# Nanobody mutations at the surface of a GUN4 domain

The nanobody covered a surface of loops and helices on a GUN4 domain-containing protein from Cyanophyceae, where aromatic side chains lay among charged ones. All structures were modelled, and changes in binding reflect a computed assessment of each variant's interface, not measurements.

Target sequence: MFQNLETLLKAGKWRNADLETWNLMLKLTKREQEGWLRLEDVKNFPRQELRKMDQLWVKYSNGKFGFSVQKQIWLELGGKLDGEYDWNTFTKLGDRVGWRKNGDWLSYNSYTFSTNALSGHLPADRMVGSDYSFLFSRL

Starting nanobody sequence: QVQLQESGGGLVQAGGSLRLSCVASGRAFPYMFMVWFRQAPGKERKFVAAISPGGTSYAESVKGRFTISRDNAKNTVHLQMNSLKPEDTAVYYCHSKDLRIPEYYWGKGTQVTVSS

Modelled complex:
């Protein structure tokens, strides 16, 4: 299941690896047709598979990217893992990882798909703050 | 494409109430998060309130006075603004993210003016 993701990460094909990560998340939750995760899909996300994807991101980015890198920043900013929606902390996360610049959220095509990006920049922002609270609790 | 249109702004005296609406067109609304921002003349755009499937969040300056809610059947988010103060005077913007793709949208804004 994760062999293509590993190949892309090892080759430094960061945009393709991000798209593959999202496609795997949709597949693991049976949400390919809808193209997005419900809150319940995030709450019950398979832990082992999430950790495997994260381990690959961390390994091939030398600790620069990965859900666990984003989780650490979230917690440092005072983020909680209780599912409460916290826009202020979420925007601070966005600033810290480079999903926001000058108070504006970047479009996907404006992301930096290289290791010159800020720490935690990838995987890309595909959820909202409460979703990330639950996702991070599954790590 | 998602298009956002704000309405419900106007002139109101301090202590009064207004109800803003933001209508989202072209997408299944229950899956988008929506944020109200406001911008006073010469100031930066500031967060007011947000709603997502996971709940709501408010700026400290509006807690207890403003309530954000959604009507998924009408693809509409509301901001009920009570106990209005002159410092609430601003252009109010609706801002959204489509949860199916990482795309972000802004409305054109609606003016709220609170007189003393």
């Amino acid at each position: 299941m994760f062999q293509n993701l590993e190949t892309l990460l090892k080759a430094g094909k960061w945009r393709n690896a991000d798209l593959e990560t999202w496609n795997l998340m949709l597949k693991l939750t049976k949400r390919e047709q809808e193209g997005w995760l419900r809150l319940e899909d995030v709450k019950n996300f398979p832990r082992q598979e999430l950790r495997k994807m994260d381990q690959l991101w961390v390994k091939y980015s030398n600790g620069k990217f990965g859900f666990s890198v984003q989780k650490q920043i979230w917690l440092e900013l005072g983020g909680k893992l209780d599912g409460e929606y916290d826009w202020n902390t979420f925007t601070k996360l966005g600033d810290r990882v480079g999903w926001r610049k000058n108070g504006d959220w970047l479009s996907y095509n404006s992301y930096t798909f290289s290791t010159n990006a800020l720490s935690g920049h990838l995987p890309a922002d595909r959820m909202v703050g409460s979703d990330y609270s639950f996702l991070f609790s599954r790590l | 494409q998602v298009q956002l249109q704000e309405s419900g702004g106007g002139l109101v005296q301090a202590g009064g109430s207004l109800r803003l609406s933001c209508v989202a067109s072209g997408r299944a609304f229950p899956y988008m998060f929506m944020v109200w921002f406001r911008q006073a003349p010469g100031k930066e755009r500031k967060f007011v309130a947000a709603i997502s499937p996971g709940g709501t969040s408010y700026a400290e300056s509006v807690k207890g006075r403003f309530t954000i809610s959604r009507d998924n059947a009408k693809n509409t988010v509301h901001l009920q603004m009570n106990s209005l103060k002159p410092e609430d005077t601003a252009v109010y913007y609706c801002h959204s993210k489509d949860l199916r793709i990482p795309e972000y949208y802004w409305g054109k804004g609606t003016q709220v003016t609170v007189s003393s």

Numbering is sequential along each chain, not by an antibody scheme. All mutations were in the binder, and each step was compared with the current lead, initially the starting nanobody.

## Step 1: G55R

Binder Gly55, in CDR2, only grazed target Tyr85. The G55R variant was predicted to be affinity-enhancing and became the current lead. Arg55 packed against target Leu39, hydrogen-bonded to Ser130 and the Gly83 backbone, and formed a salt bridge with Asp131. Its length and positive charge probably reached partners unavailable to glycine.

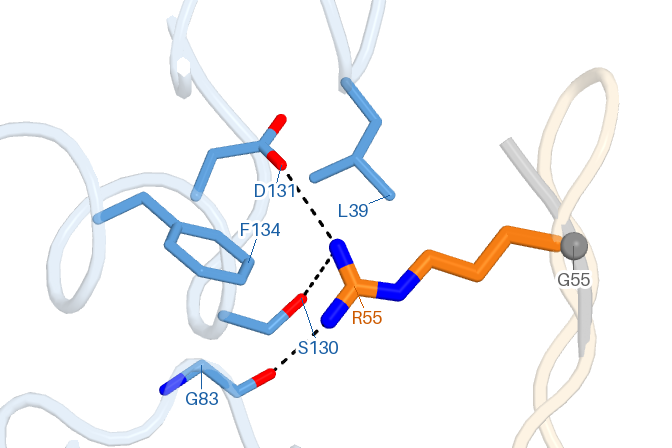
G55R near target Leu39, Gly83, Ser130 and Asp131, with the old residue in gray (overlaid on the new pose), the new in orange and target residues in blue. Each close-up shows one of several predicted models, with close polar atoms joined by dashes; the discussion ignores those that don't recur across predictions.

## Step 2: Y31L, R55Y, L99V

Binder Tyr31 (CDR1) and Leu99 (CDR3) rested on target Trp36, while Arg55 paired with target Asp131. Together, the mutations weakened predicted binding and were dropped. Binder Leu31 lost steady contact, although Val99 and now Met32 touched target Trp36. Tyr55 met target Ser130 and hydrogen-bonded to the Tyr85 backbone, but could not replace the salt bridge, a plausible cost.

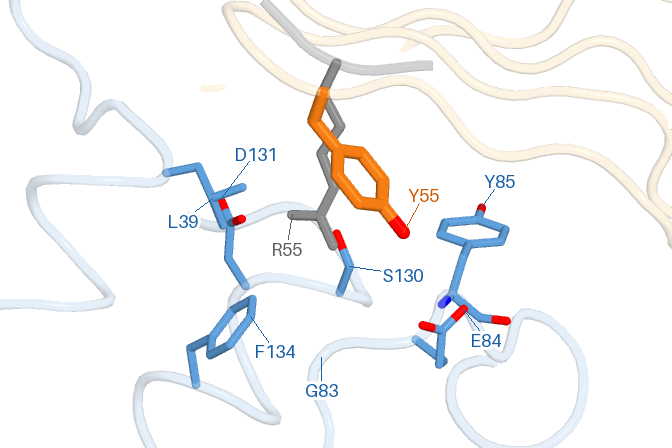
R55Y near target Leu39, Tyr85, Ser130 and Asp131.

## Step 3: Y31H, R100L, E103A

Binder Tyr31 touched target Trp36. In CDR3, Arg100 lay against target Gly35 and Trp36, and Glu103 touched target Ser107 and hydrogen-bonded to the Tyr108 backbone. The variant bound worse in the model and was discarded. His31 still met target Trp36, but Leu100 kept only Gly35 and Ala103 had no steady partner, so the shorter CDR3 side chains may have contributed.

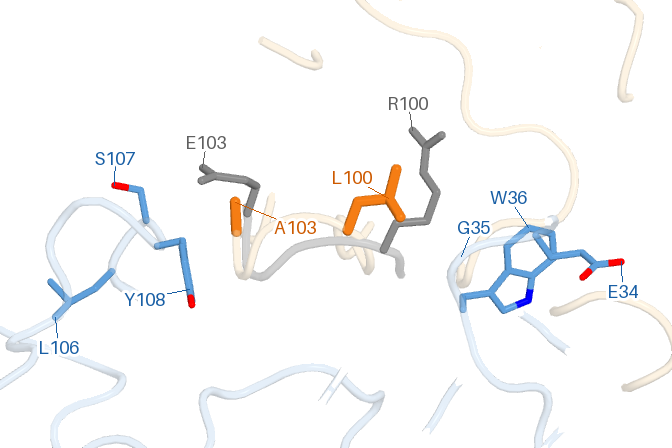
R100L and E103A near target Gly35, Trp36, Ser107 and Tyr108.

## Step 4: R55Y, L99Q, E103I

Binder Arg55, Leu99 and Glu103 engaged target Asp131, Trp36 and Tyr108, respectively. In the current lead, this combination appeared unfavorable to predicted binding and was not kept. Tyr55 retained only target Leu39 and Ile103 disengaged. Gln99 stayed on target Trp36 and added a hydrogen bond to the Leu37 backbone, apparently too little to offset the lost polar contacts.

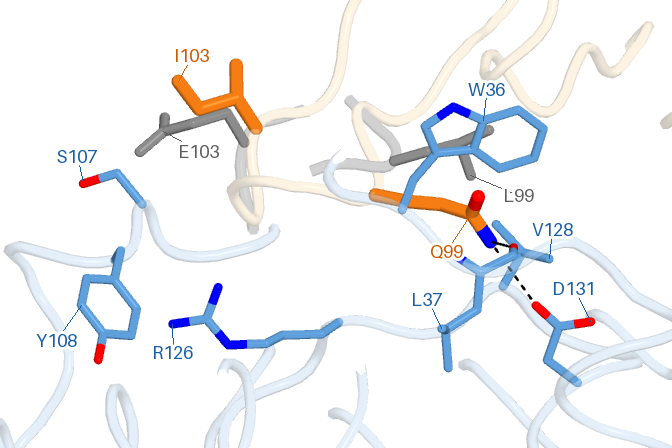
L99Q and E103I near target Trp36, Leu37, Ser107 and Tyr108.

## Step 5: V35I

Binder Val35, in CDR1, lightly brushed target Tyr85. V35I made for an essentially unchanged binder in the prediction and was not adopted. The larger Ile35 packed against target Trp87, a contact that seemed to add little.

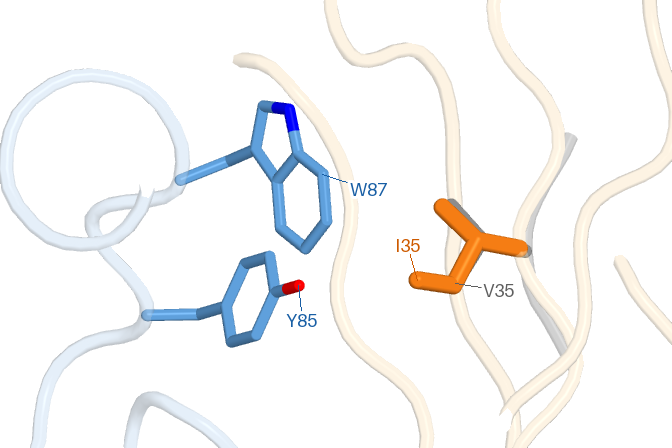
V35I near target Tyr85 and Trp87.

## Step 6: R100L, P102I, E103A

Binder Pro102, in CDR3, packed against target Tyr108 and shared a backbone hydrogen bond with it. Arg100 touched target Gly35 and Trp36, and Glu103 touched Ser107 and Tyr108. Built from the current lead, the variant was predicted to be neither stronger nor weaker and was set aside. Ile102 kept the Tyr108 contacts and added target Tyr111, Ala124, Asp125 and Arg126. Leu100 and Ala103 lost contacts as in step 3, so gains and losses may have cancelled.

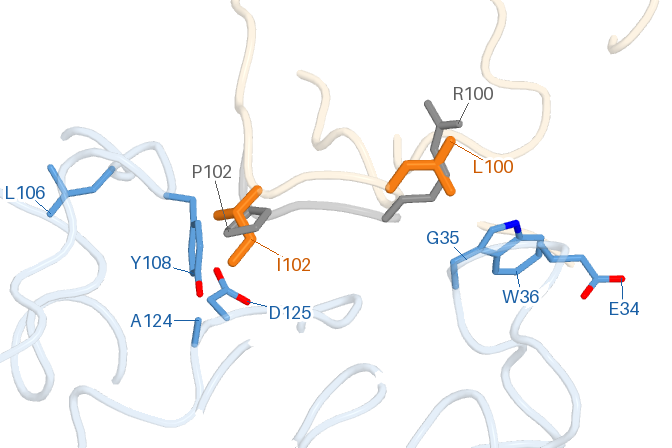
P102I and R100L near target Gly35, Trp36, Tyr108, Ala124 and Asp125.

## Step 7: Y31D, L99I, I101T

Binder Tyr31 and Leu99 lay on target Trp36, and Ile101, in CDR3, skimmed target Arg126. The variant was classed as affinity-lowering by the model and was dropped. Asp31 and Ile99 still met target Trp36, while Thr101 had no steady contact. Binder Arg100 traded target Trp36 for a hydrogen bond to the Glu34 backbone, possibly leaving the tryptophan less well covered.

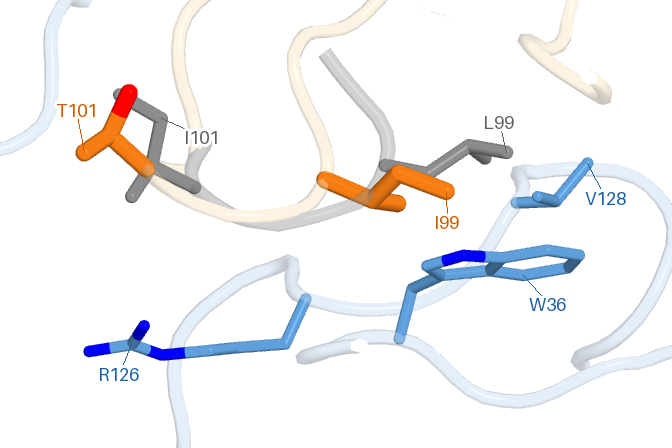
L99I and I101T near target Trp36, Arg126 and Val128.

## Step 8: P102I

Binder Pro102 contacted only target Tyr108. P102I alone strengthened predicted binding and entered the current lead. Ile102 kept the backbone hydrogen bond and packed against target Ser107, Tyr108, Tyr111, Ala124, Asp125 and Arg126, probably filling space that proline left open. Binder Tyr104 gained contact with target Leu106, while Glu103 lost its hold on target Ser107 and Tyr108. The contrast with step 6 suggested that R100L and E103A together had masked the benefit.

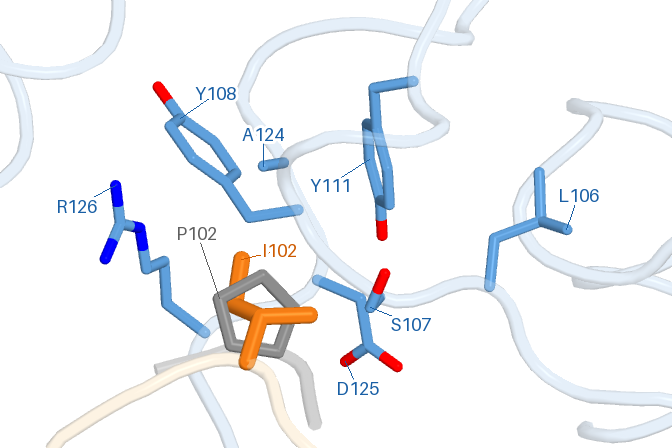
P102I near target Tyr108, Tyr111, Ala124, Asp125 and Arg126.

## Step 9: G54D, T56I, S57F

In CDR2, binder Gly54 and Thr56 had no steady partners, and Ser57 touched target Tyr85. The variant bound better in the model, and all three mutations joined the current lead. Asp54 packed against target Trp36 and Arg38 and hydrogen-bonded to the Leu39 backbone. Phe57 spanned target Tyr85, Val128 and Ser130, whereas Ile56 made no steady contact. Binder Arg55 exchanged its hydrogen bond to target Ser130 for one to the Leu37 backbone and reached Val128. Broader CDR2 coverage probably helped, although no single mutation could be credited.

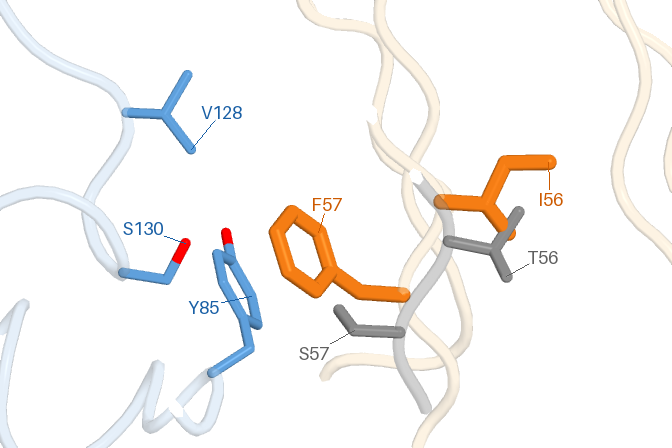
S57F and T56I near target Tyr85, Val128 and Ser130.

## Step 10: D54L

Binder Asp54 touched target Trp36 and Arg38 and hydrogen-bonded to the Leu39 backbone. D54L appeared unfavorable to predicted binding, so aspartate stayed. Leu54 preserved the packing but lost the hydrogen bond, and binder Arg55 moved from target Leu37 and Val128 back to Ser130. The carboxylate therefore seemed to supply something that similar bulk could not.

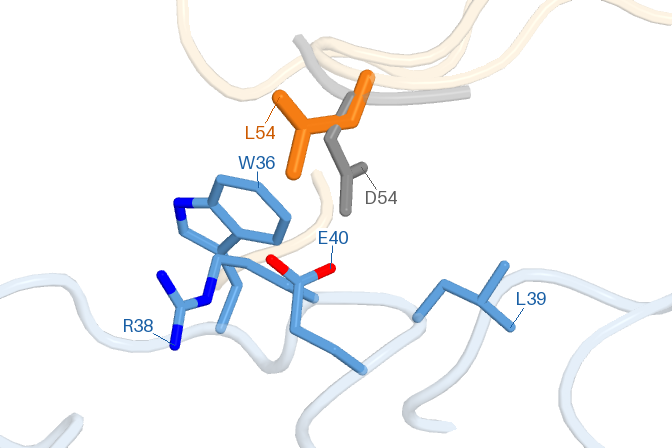
D54L near target Trp36, Arg38 and Leu39.

## Step 11: Y104H

Binder Tyr104, in CDR3, packed against target Trp105 and Leu106 and hydrogen-bonded to Asp125. Y104H left predicted binding about the same and was not adopted. His104 retained only target Trp105, suggesting that the other contacts were dispensable here.

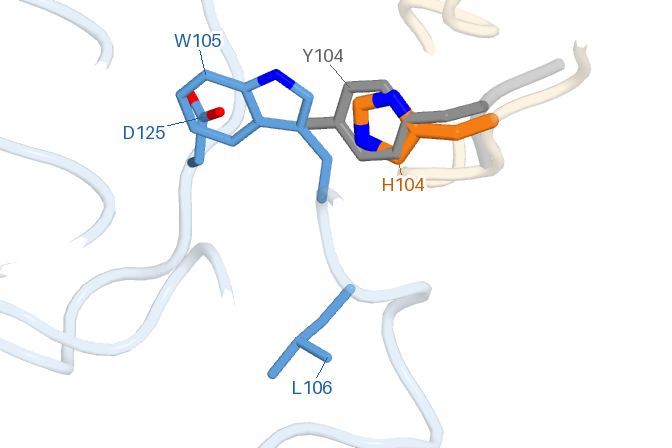
Y104H near target Trp105, Leu106 and Asp125.

## Step 12: A28S, P53A, Y104H

Binder Ala28 (CDR1) had no steady partner, Pro53 (CDR2) touched target Trp36, and Tyr104 met target Trp105, Leu106 and Asp125. The variant was modelled as neither stronger nor weaker, and the current lead stood. Ser28 stayed unengaged, Ala53 kept target Trp36 and His104 kept Trp105, which may have sufficed. Binder Glu103 gained a hydrogen bond to target Ser107.

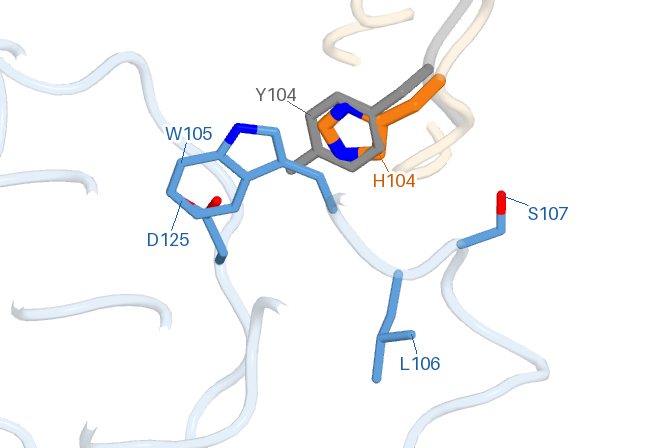
Y104H near target Trp105, Leu106, Ser107 and Asp125.

## Step 13: S52T

Binder Ser52, in CDR2, had no steady contact in the current lead. S52T was predicted to be affinity-preserving and was not carried forward. Thr52 reached target Val128, but binder Arg55 lost its hydrogen bond to target Leu37 and binder Arg100 left target Trp36, perhaps an even exchange.

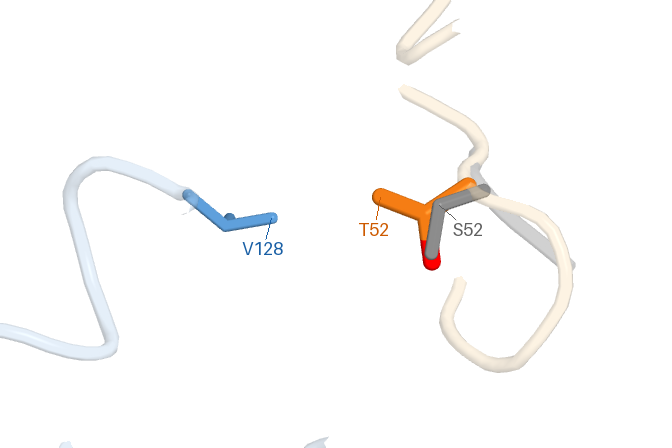
S52T beside target Val128.

## Step 14: Y31R, L99Q, E103I

Binder Leu99 packed against target Trp36, which Tyr31 now only grazed, and Glu103 brushed target Ser107 and Tyr108. The mutations greatly weakened predicted binding and were rejected. Arg31 and Ile103 remained marginal. Gln99 left target Trp36 and binder Arg100 left Gly35 and Trp36, each hydrogen-bonding to target Arg126 instead. Uncovering the tryptophan was a plausible cause, though the contacts did not single out one mutation.

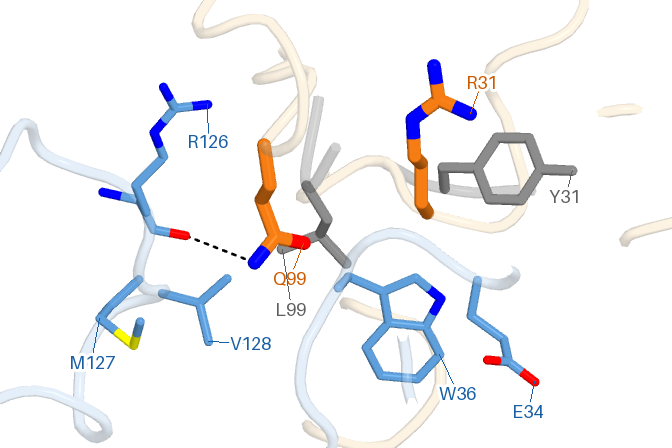
L99Q and Y31R near target Glu34, Trp36 and Arg126.

## Step 15: R55V, I102Y, Y104Q

Binder Arg55 paired with target Asp131, Ile102 nestled between target Tyr108 and the Ala124–Arg126 stretch, and Tyr104 met target Trp105, Leu106 and Asp125. The variant bound far worse in the model and was discarded. The pose shifted: Val55 kept only target Leu39, Gln104 only Trp105, and Tyr102 met Trp22 and Arg126 while losing Tyr108. Binder Lys97 and Arg100 also lost contacts. Tyrosine may have been too bulky at 102, but the salt bridge at 55 disappeared too.

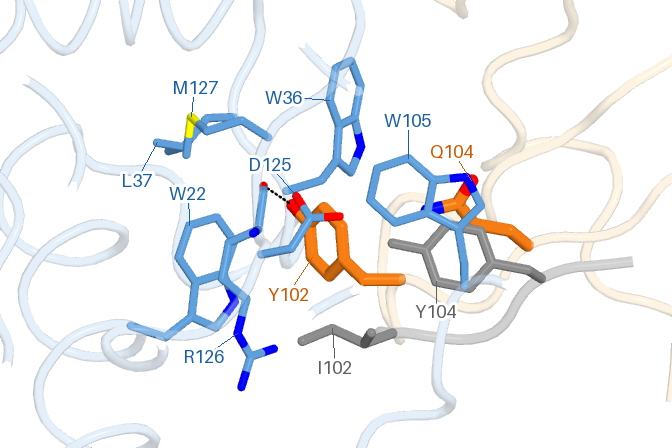
I102Y and Y104Q near target Trp22, Trp105, Asp125 and Arg126.

## Step 16: R55L

Binder Arg55 packed against target Arg38, Leu39 and Val128, hydrogen-bonded to the Leu37 backbone and paired with Asp131. In the current lead, R55L appeared unfavorable to predicted binding and was dropped. Leu55 kept only target Leu39. As with tyrosine and valine, arginine's reach and charge were missing, and this lone mutation supported their importance.

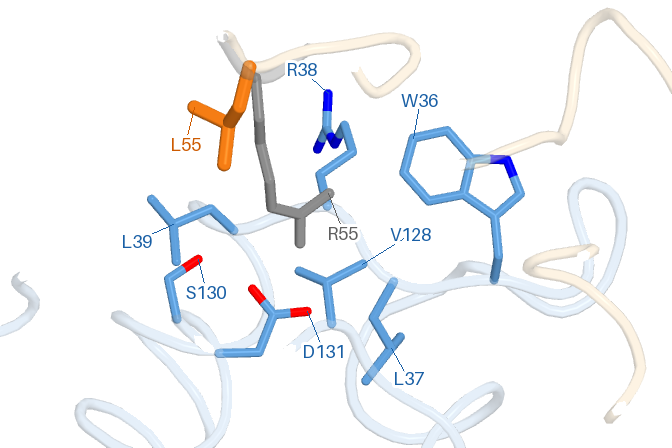
R55L near target Leu37, Arg38, Leu39, Val128 and Asp131.

## The final design and the target's preferences

The best design was the step 9 variant, carrying G54D, G55R, T56I, S57F and P102I. Its interface was modelled with confidence, and its predicted binding was far better than the starting nanobody's.

Final nanobody sequence: QVQLQESGGGLVQAGGSLRLSCVASGRAFPYMFMVWFRQAPGKERKFVAAISPDRIFYAESVKGRFTISRDNAKNTVHLQMNSLKPEDTAVYYCHSKDLRIIEYYWGKGTQVTVSS

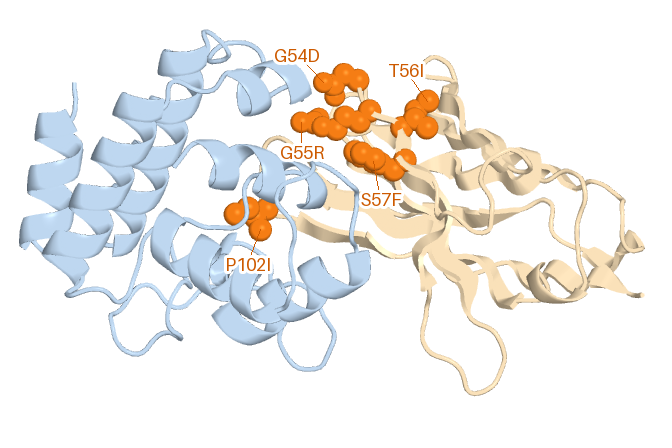
The final complex, with the target in pale blue, the binder in pale orange and side chains differing from the start as orange spheres.

The predictions most clearly favored three binder side chains: a long, positive arginine at 55 for target Asp131, a hydrogen-bonding aspartate at 54 for the target Leu39 backbone, and a branched, hydrophobic isoleucine at 102 beside target Tyr108 and Tyr111. Phenylalanine at 57 suited target Tyr85 and Val128, but was never tested alone. Unchanged binder residues completed the interface: Phe33, Phe37 and Phe47 covered the patch formed by target Tyr85, Trp87 and Val128, Lys97 paired with target Asp125, and Pro53, Leu99 and Arg100 covered target Trp36.

Conservative changes at binder positions 35, 52 and 104 made little predicted difference. The predictions argued against leucine at 54, uncharged replacements at 55 and, less certainly because the mutations came in groups, tyrosine at 102 and changes that drew CDR3 away from target Trp36.